# Substitutions in a nanobody against a Streptomycetaceae recombinase

Target sequence: MTTRPLAFIYDRHATEDTTVLEMRLKACAKYVSAQGWGFGGWWVDKGDDALTDDRRPAFDILLHTLQATSADHPRVCLVHDFERLSRDDQARRIFTRRILLTGGWGETTRGETTKPGDNKRGLLTTPRAGA

Starting nanobody: QVQLVESGGGLVQAGGSLRLSCAASGLTFSNYIMGWFRQAPGKEREFVAAINWTGVTLYADSVKGRFTISRDNSKNTQYLQMNSLKPEDTAVYYCAAQKPGVGSEGDFPDYWGQGTQVTVSS

The predicted pose of the binder on its target:
């Protein structure tokens, strides 16, 4: 409670019709609000940048921002689902590892996390203090 | 070059309403994420509300249902309608903006206004 997570919402979207993107960003916003988290922005890779696994400028800057954010604030990359990172299993594992290396973690609007063996979450017999 | 200028702050009785405005210049307003943060004396600056380029909004739990953020792209202005104000809402309110798809290293939001004081008396 005293050190609430800061949520950085990530998505990618290749087409001109933003209806599905809007629905996913709204779900993420509702999740942040329901968790009582702080807000670290919306970060979206668009068009061609959304179509490949090797060119994600918004994601790259999001990771840099996560690493630069004070360790006093837990930092979460929030996505609607982990396919927002990539549909390819190998690439998705690489992206989640990159998030973890910043000191943050990935989380979905269903509460799934990338934290190994711990979330706030219900993975421990006693919750780690807001960490 | 980018300027965000807040207005509409002031003194109001508990239960009352205020509407804050933030006029933006030096940016392509319709593409930006706009938001409000606030800072009470002796406390960290905290998130209040945001609205993105598609019109999706997000609110801090403490203001949900009482505050409404909106934007008027034709006037390069965003607004924060604050209803049912409480003494706990007393703070300096800051307009904020984030570039679409690319943020500043280490800081969010990318740009800040100078702030406007809101004081809610009991």
């Amino acid at each position: 409670m005293t050190t609430r997570p800061l949520a950085f919402i990530y998505d990618r979207h290749a087409t001109e019709d933003t209806t599905v993107l809007e629905m996913r960003l709204k779900a993420c916003a509702k999740y942040v609000s329901a968790q009582g988290w702080g807000f670290g922005g919306w970060w979206v890779d668009k068009g061609d940048d959304a179509l490949t696994d090797d060119r994600r400028p918004a994601f790259d800057i999001l990771l840099h921002t996560l690493q630069a954010t004070s360790a006093d604030h837990p930092r979460v990359c929030l996505v609607h689902d982990f396919e927002r990172l990539s549909r390819d299993d190998q690439a998705r594992r690489i992206f989640t590892r990159r998030i973890l290396l910043t000191g943050g973690w990935g989380e979905t609007t269903r509460g799934e996390t990338t934290k190994p063996g711990d979330n706030k979450r219900g993975l421990l017999t006693t919750p780690r203090a807001g960490a | 070059q980018v300027q965000l200028v807040e207005s509409g702050g002031g003194l109001v009785q508990a239960g009352g309403s205020l509407r804050l405005s933030c006029a933006a210049s030096g940016l392509t307003f319709s593409n930006y994420i706009m938001g409000w943060f606030r800072q009470a004396p002796g406390k960290e600056r905290e998130f209040v509300a945001a609205i993105n380029w598609t019109g999706v909004t997000l609110y801090a739990d403490s203001v949900k249902g009482r505050f409404t953020i909106s934007r008027d792209n034709s006037k390069n202005t965003q607004y924060l309608q604050m209803n049912s104000l409480k003494p706990e809402d007393t703070a300096v309110y800051y307009c904020a903006a984030q570039k679409p798809g690319v943020g500043s290293e280490g800081d969010f939001p990318d740009y800040w206004g100078q702030g406007t004081q809101v004081t809610v008396s009991s």

The target is a recombinase family protein from Streptomycetaceae. The site spans a helix bearing its Glu22, Lys26 and Ala29, a loop at Phe39 to Gly41, a strand from Trp42 to Lys46, and another helix bearing Ile61 and Thr65.

Substituted residues always belong to the nanobody, numbered sequentially rather than by an antibody scheme. All structures and binding changes here are computed, not measured.

## Arg58

What happens to binding with arginine in place of Leu58?

Prediction: Binding decreases sharply. In the binding loop CDR2, leucine rests against target Ala29, Val32, Phe39 and Trp42. Arginine yields no reliable pose, probably because this oily patch accommodates charge poorly.

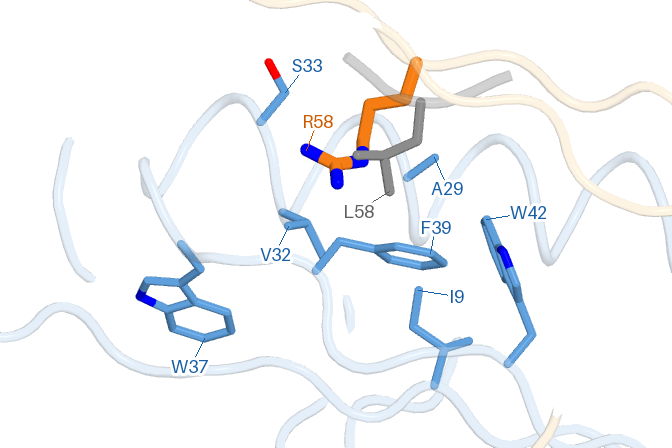
Arginine (orange) in place of Leu58 (gray), near target Val32, Phe39 and Trp42 (blue). The close-ups each come from a single predicted structure, whose polar contacts are dashed; some don't hold up in repeat predictions, and the text doesn't count them.

## Phe58, Glu102, Thr105

Would phenylalanine in place of Leu58, glutamate in place of Val102 and threonine in place of Glu105 be an upgrade?

Prediction: Yes, an upgrade, and the new running best. Phe58 meets the same patch as leucine, perhaps filling it better. In CDR3, position 102 releases target Ile61, which binder Ser104 picks up, while 105 still makes no lasting contact. No single substitution can be credited.

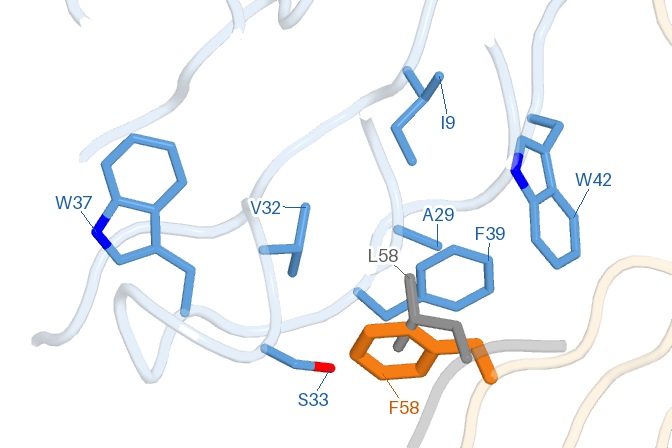
Phenylalanine in place of Leu58, near target Ala29, Val32, Phe39 and Trp42.

## Gln58, Phe102, Val104

How would you categorise glutamine in place of Phe58, phenylalanine in place of Glu102 and valine in place of Ser104?

Prediction: Affinity-neutral, so the running best stands. The pose shifts and Gln58 loses target Val32, but Phe102 forms a backbone hydrogen bond with target Trp42, and Val104 trades target Ile61 for Phe39. Gains and losses may cancel.

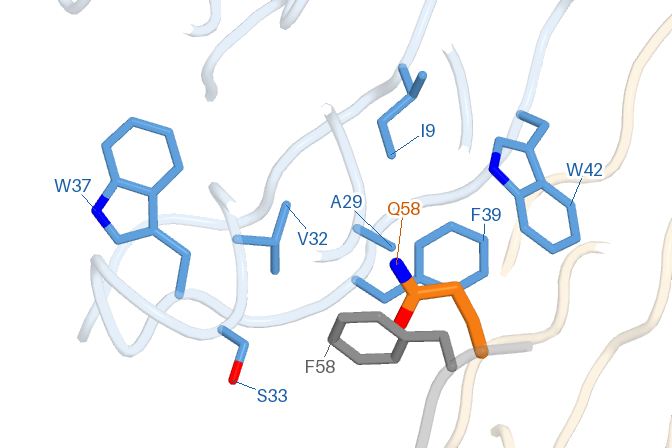
Glutamine in place of Phe58, near target Val32, Phe39 and Trp42.

## Gln58, Asp100, Phe102

Is a variant with glutamine in place of Phe58, aspartate in place of Pro100 and phenylalanine in place of Glu102 at least as good as the running best?

Prediction: Yes, it matches the running best without replacing it. In a shifted pose, Asp100 and Phe102 bond backbone to backbone with target Val44 and Trp42. Gln58 loses target Ala29 and Val32, possibly offsetting that gain.

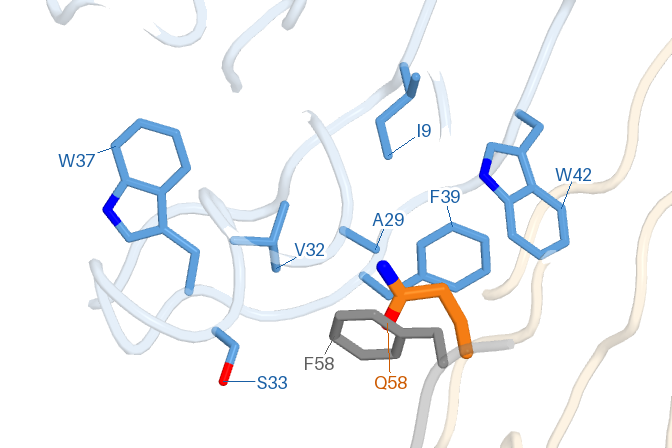
Glutamine in place of Phe58, near target Ala29, Val32 and Phe39.

## Ala52

How does alanine in place of Asn52 affect recognition?

Prediction: Recognition suffers badly. Asn52, in CDR2, lies against target Trp42, and shortening it leaves no credible pose. Its amide may help seat the loop.

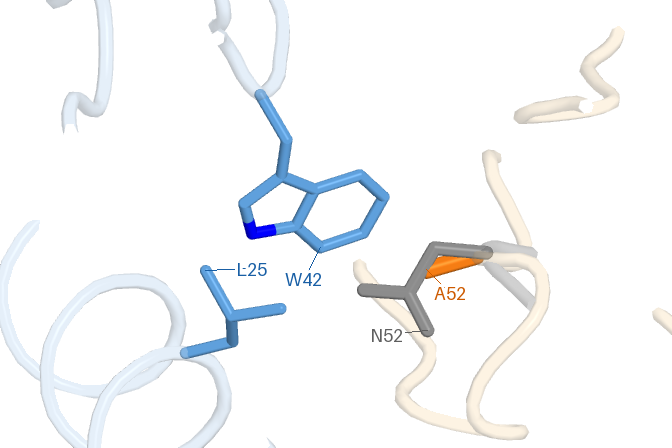
Alanine in place of Asn52, near target Leu25 and Trp42.

## Val53, Leu58, Val100

Do valine in place of Trp53, leucine in place of Phe58 and valine in place of Pro100 improve binding?

Prediction: No, binding is much worse. Trp53 covers target Leu25, Val44 and Lys46, whereas valine holds none of them. The pose moves, Leu58 keeps only target Trp42, and Val100 merely grazes the surface. Shrinking both aromatic residues plausibly costs too much packing.

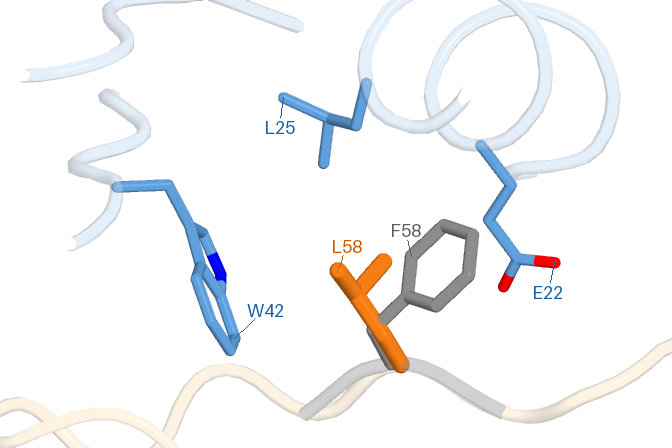
Leucine in place of Phe58, with the old binder laid onto the new pose, near target Leu25 and Trp42.

## Val51, Lys54, Met57

What happens with valine in place of Ile51, lysine in place of Thr54 and methionine in place of Thr57?

Prediction: Binding decreases steeply, with no dependable pose. Ile51 and Thr57 only brush the target, while Thr54 sits against target Glu22. Lysine might seem a natural partner for that acid, but the contacts cannot show which substitution does the damage.

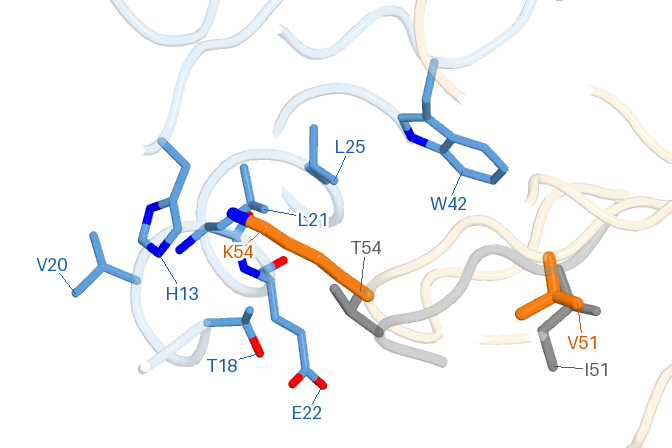
Lysine in place of Thr54 and valine in place of Ile51, laid onto the earlier pose, near target Glu22 and Trp42.

## Tyr106

Would tyrosine in place of Gly106 be an upgrade?

Prediction: No, a downgrade. Tyrosine reaches target Phe39, Gly40 and Gly41, but glycine's backbone hydrogen bond to target Thr65 disappears, as does binder Ser104's contact with target Ile61. The ring may disturb how CDR3 lies.

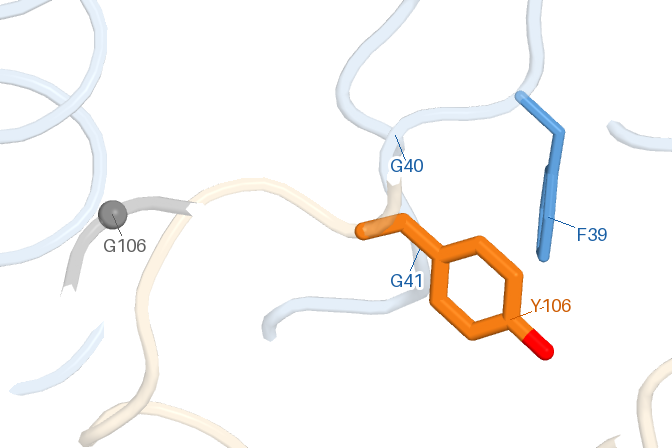
Tyrosine in place of Gly106, with the old binder laid onto the new pose, near target Phe39 to Gly41.

## Ser33, Asp100, Phe102, Val104

How would you categorise serine in place of Ile33, aspartate in place of Pro100, phenylalanine in place of Glu102 and valine in place of Ser104?

Prediction: Strongly affinity-enhancing, and the new running best. In CDR1, Ser33 gives up target Trp42 as the pose shifts. Asp100 forms a salt bridge with target Lys46. Phe102 and Val104 make backbone hydrogen bonds with target Trp42 and Gly40, and lean on Trp42 and Phe39 respectively.

These CDR3 substitutions also occur in the neutral variants, but here all three act together, with Ser33 added and Phe58 retained. The combination seems to fit CDR3 along the target's strand and loop.

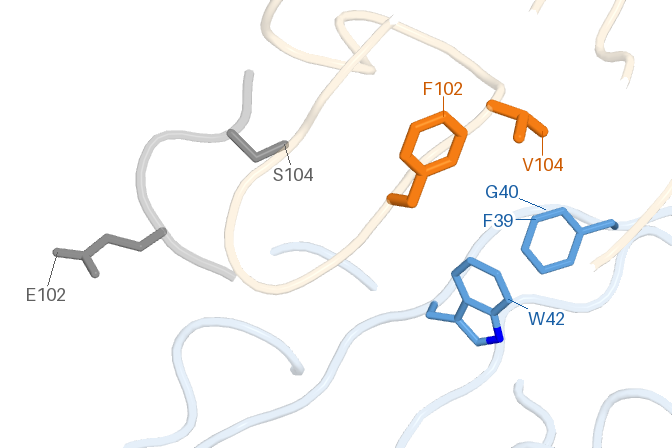
Valine in place of Ser104 and phenylalanine in place of Glu102, with the old binder laid onto the new pose, near target Phe39, Gly40 and Trp42.

## Val54, Ile56, Glu57, Thr102

Does a variant with valine in place of Thr54, isoleucine in place of Val56, glutamate in place of Thr57 and threonine in place of Phe102 at least equal the running best?

Prediction: No, it falls far short. Ile56 gains target Trp42, Val54 loses target Leu21, and Glu57 remains peripheral. Thr102 keeps the backbone bond but no longer packs against target Trp42, and binder Val104 lets go of target Phe39 and Gly40. A loosened CDR3 may explain the drop.

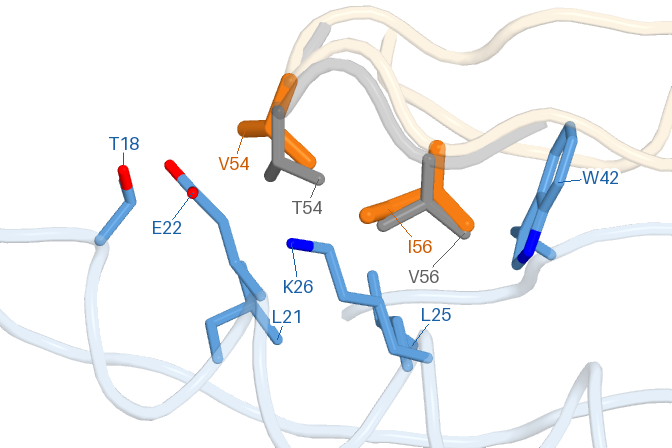
Isoleucine in place of Val56 and valine in place of Thr54, near target Leu21, Glu22 and Trp42.

## Glu100, Tyr102, His105, Leu108

How is recognition affected by glutamate in place of Asp100, tyrosine in place of Phe102, histidine in place of Thr105 and leucine in place of Phe108?

Prediction: Recognition suffers. Tyr102 preserves phenylalanine's contacts and His105 gains target Leu6, but Leu108 loses target Ile61. Glu100 drops the salt bridge to target Lys46 despite keeping the charge, suggesting that side-chain length matters.

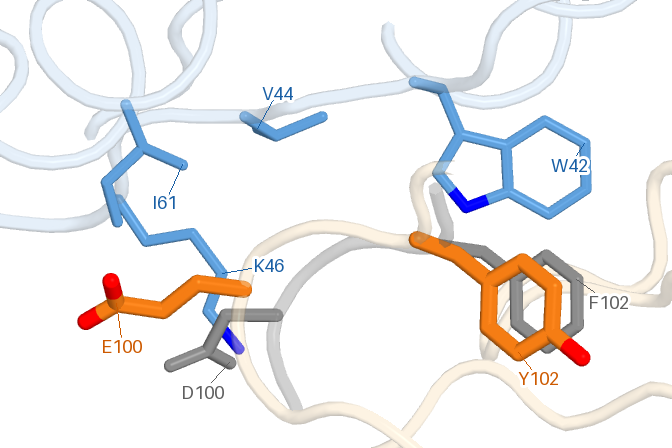
Tyrosine in place of Phe102 and glutamate in place of Asp100, near target Trp42 and Lys46.

## Tyr53

Does tyrosine in place of Trp53 improve binding?

Prediction: Yes, binding goes up, making this the running best. Tyrosine keeps target Leu21 and Lys46 but releases Val44, while binder Val56 gains target Trp42. The smaller ring may let CDR2 settle better, though the contacts alone do not explain the gain.

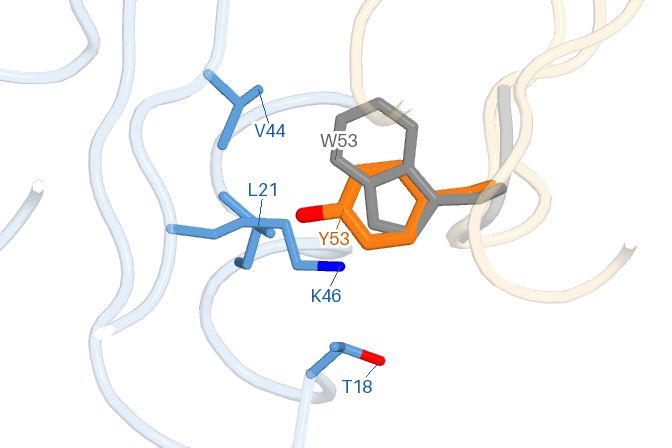
Tyrosine in place of Trp53, near target Leu21, Val44 and Lys46.

## Phe52, Glu54, Gln100, Pro103

What happens with phenylalanine in place of Asn52, glutamate in place of Thr54, glutamine in place of Asp100 and proline in place of Gly103?

Prediction: Binding decreases greatly. The pose shifts, with Phe52 gaining target Leu25 and Phe39, and Pro103 meeting target Trp43. However, neutral Gln100 cannot keep the salt bridge, and Glu54 loses target Leu21 and Glu22, perhaps repelled by the latter.

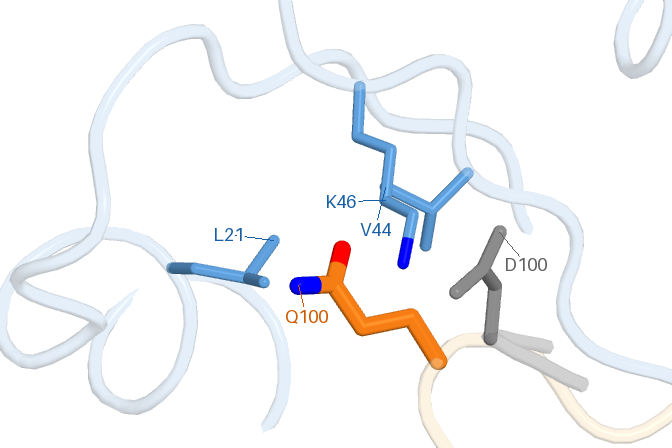
Glutamine in place of Asp100, near target Val44 and Lys46.

## Glu100, Tyr102, Arg103, Asp108

Would glutamate in place of Asp100, tyrosine in place of Phe102, arginine in place of Gly103 and aspartate in place of Phe108 be an upgrade?

Prediction: No, a large downgrade. Glu100 again misses target Lys46, and Asp108 abandons target Trp43 and Ile61. Tyr102 adds packing against target Trp42 and Arg103 only skims the surface, which apparently cannot compensate.

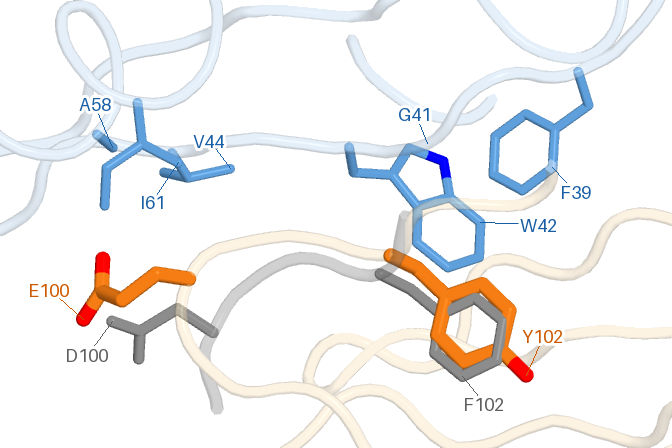
Glutamate in place of Asp100 and tyrosine in place of Phe102, with the old binder laid onto the new pose, near target Trp42, Val44 and Ile61.

## Val105

How would you categorise valine in place of Thr105?

Prediction: Affinity-reducing. Threonine lightly touches target Leu6, Phe8 and Thr65, whereas valine presses against Phe8. Target Trp42 gains binder Phe102 but loses binder Val56. These contacts leave the decline unexplained, though threonine's hydroxyl may suit this edge position.

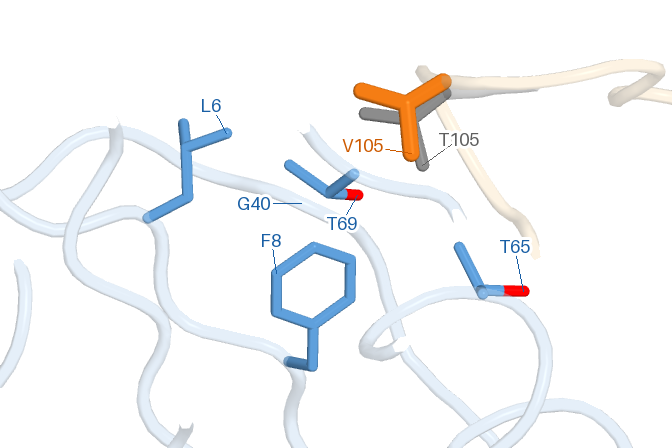
Valine in place of Thr105, near target Leu6, Phe8 and Thr65.

## Asn53, Thr100, Ala104

Does a variant with asparagine in place of Tyr53, threonine in place of Asp100 and alanine in place of Val104 at least equal the running best?

Prediction: No, it falls far short. Asn53 loses target Leu21 and hardly reaches target Lys46, while Thr100 exchanges the salt bridge for contact with target Ile61. Ala104 retains valine's contacts, so the weakened hold on Lys46 is a likelier cause.

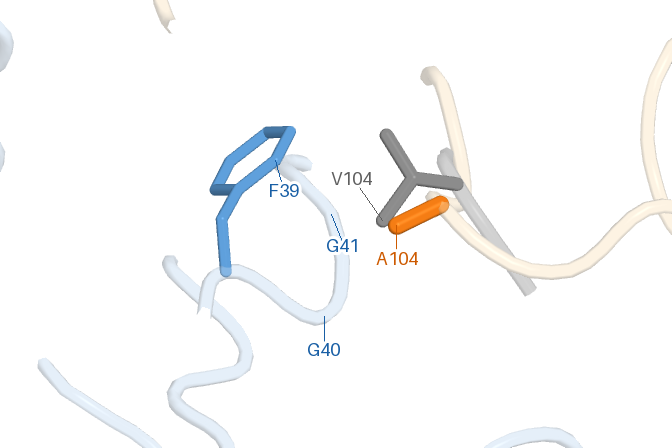
Alanine in place of Val104, near target Phe39, Gly40 and Gly41.

## What this target wants

The best design overall carries Ser33, Tyr53, Phe58, Asp100, Phe102, Val104 and Thr105. It has a confidently modelled interface and is predicted to bind far better than the starting nanobody.

Final sequence: QVQLVESGGGLVQAGGSLRLSCAASGLTFSNYSMGWFRQAPGKEREFVAAINYTGVTFYADSVKGRFTISRDNSKNTQYLQMNSLKPEDTAVYYCAAQKDGFGVTGDFPDYWGQGTQVTVSS

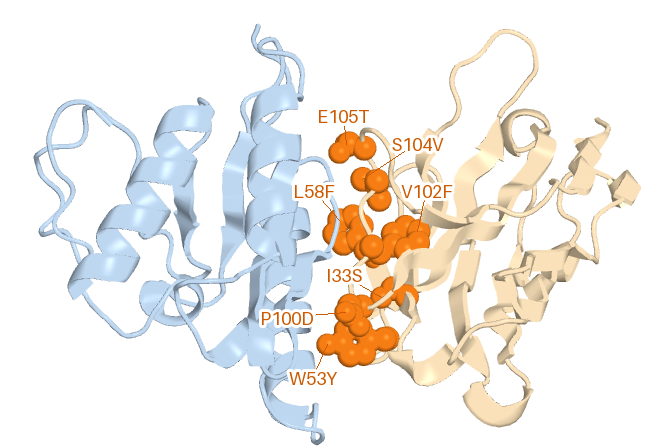
The final complex, with the target pale blue, the binder pale orange and substituted side chains as orange spheres.

The predictions favor covering target Phe39 and Trp42, with binder Phe58 on the hydrophobic patch and Phe47, Ala50, Asn52 and Val56 alongside. They favor tyrosine at 53 and a short acid at 100, both engaging target Lys46. Binder Phe102 and Val104 supply backbone bonds to target Trp42 and Gly40, Phe108 covers target Trp43 and Ile61, and framework Asp61 pairs with target Arg4. Several of these preferences rest on combined substitutions.

Single substitutions argue against arginine at 58, alanine at 52, valine at 105 and, in the earlier pose, tyrosine at 106. Less directly, the predictions favor keeping Thr54 and avoiding small side chains at 53 or any replacement that costs Asp100's salt bridge or Phe108's packing.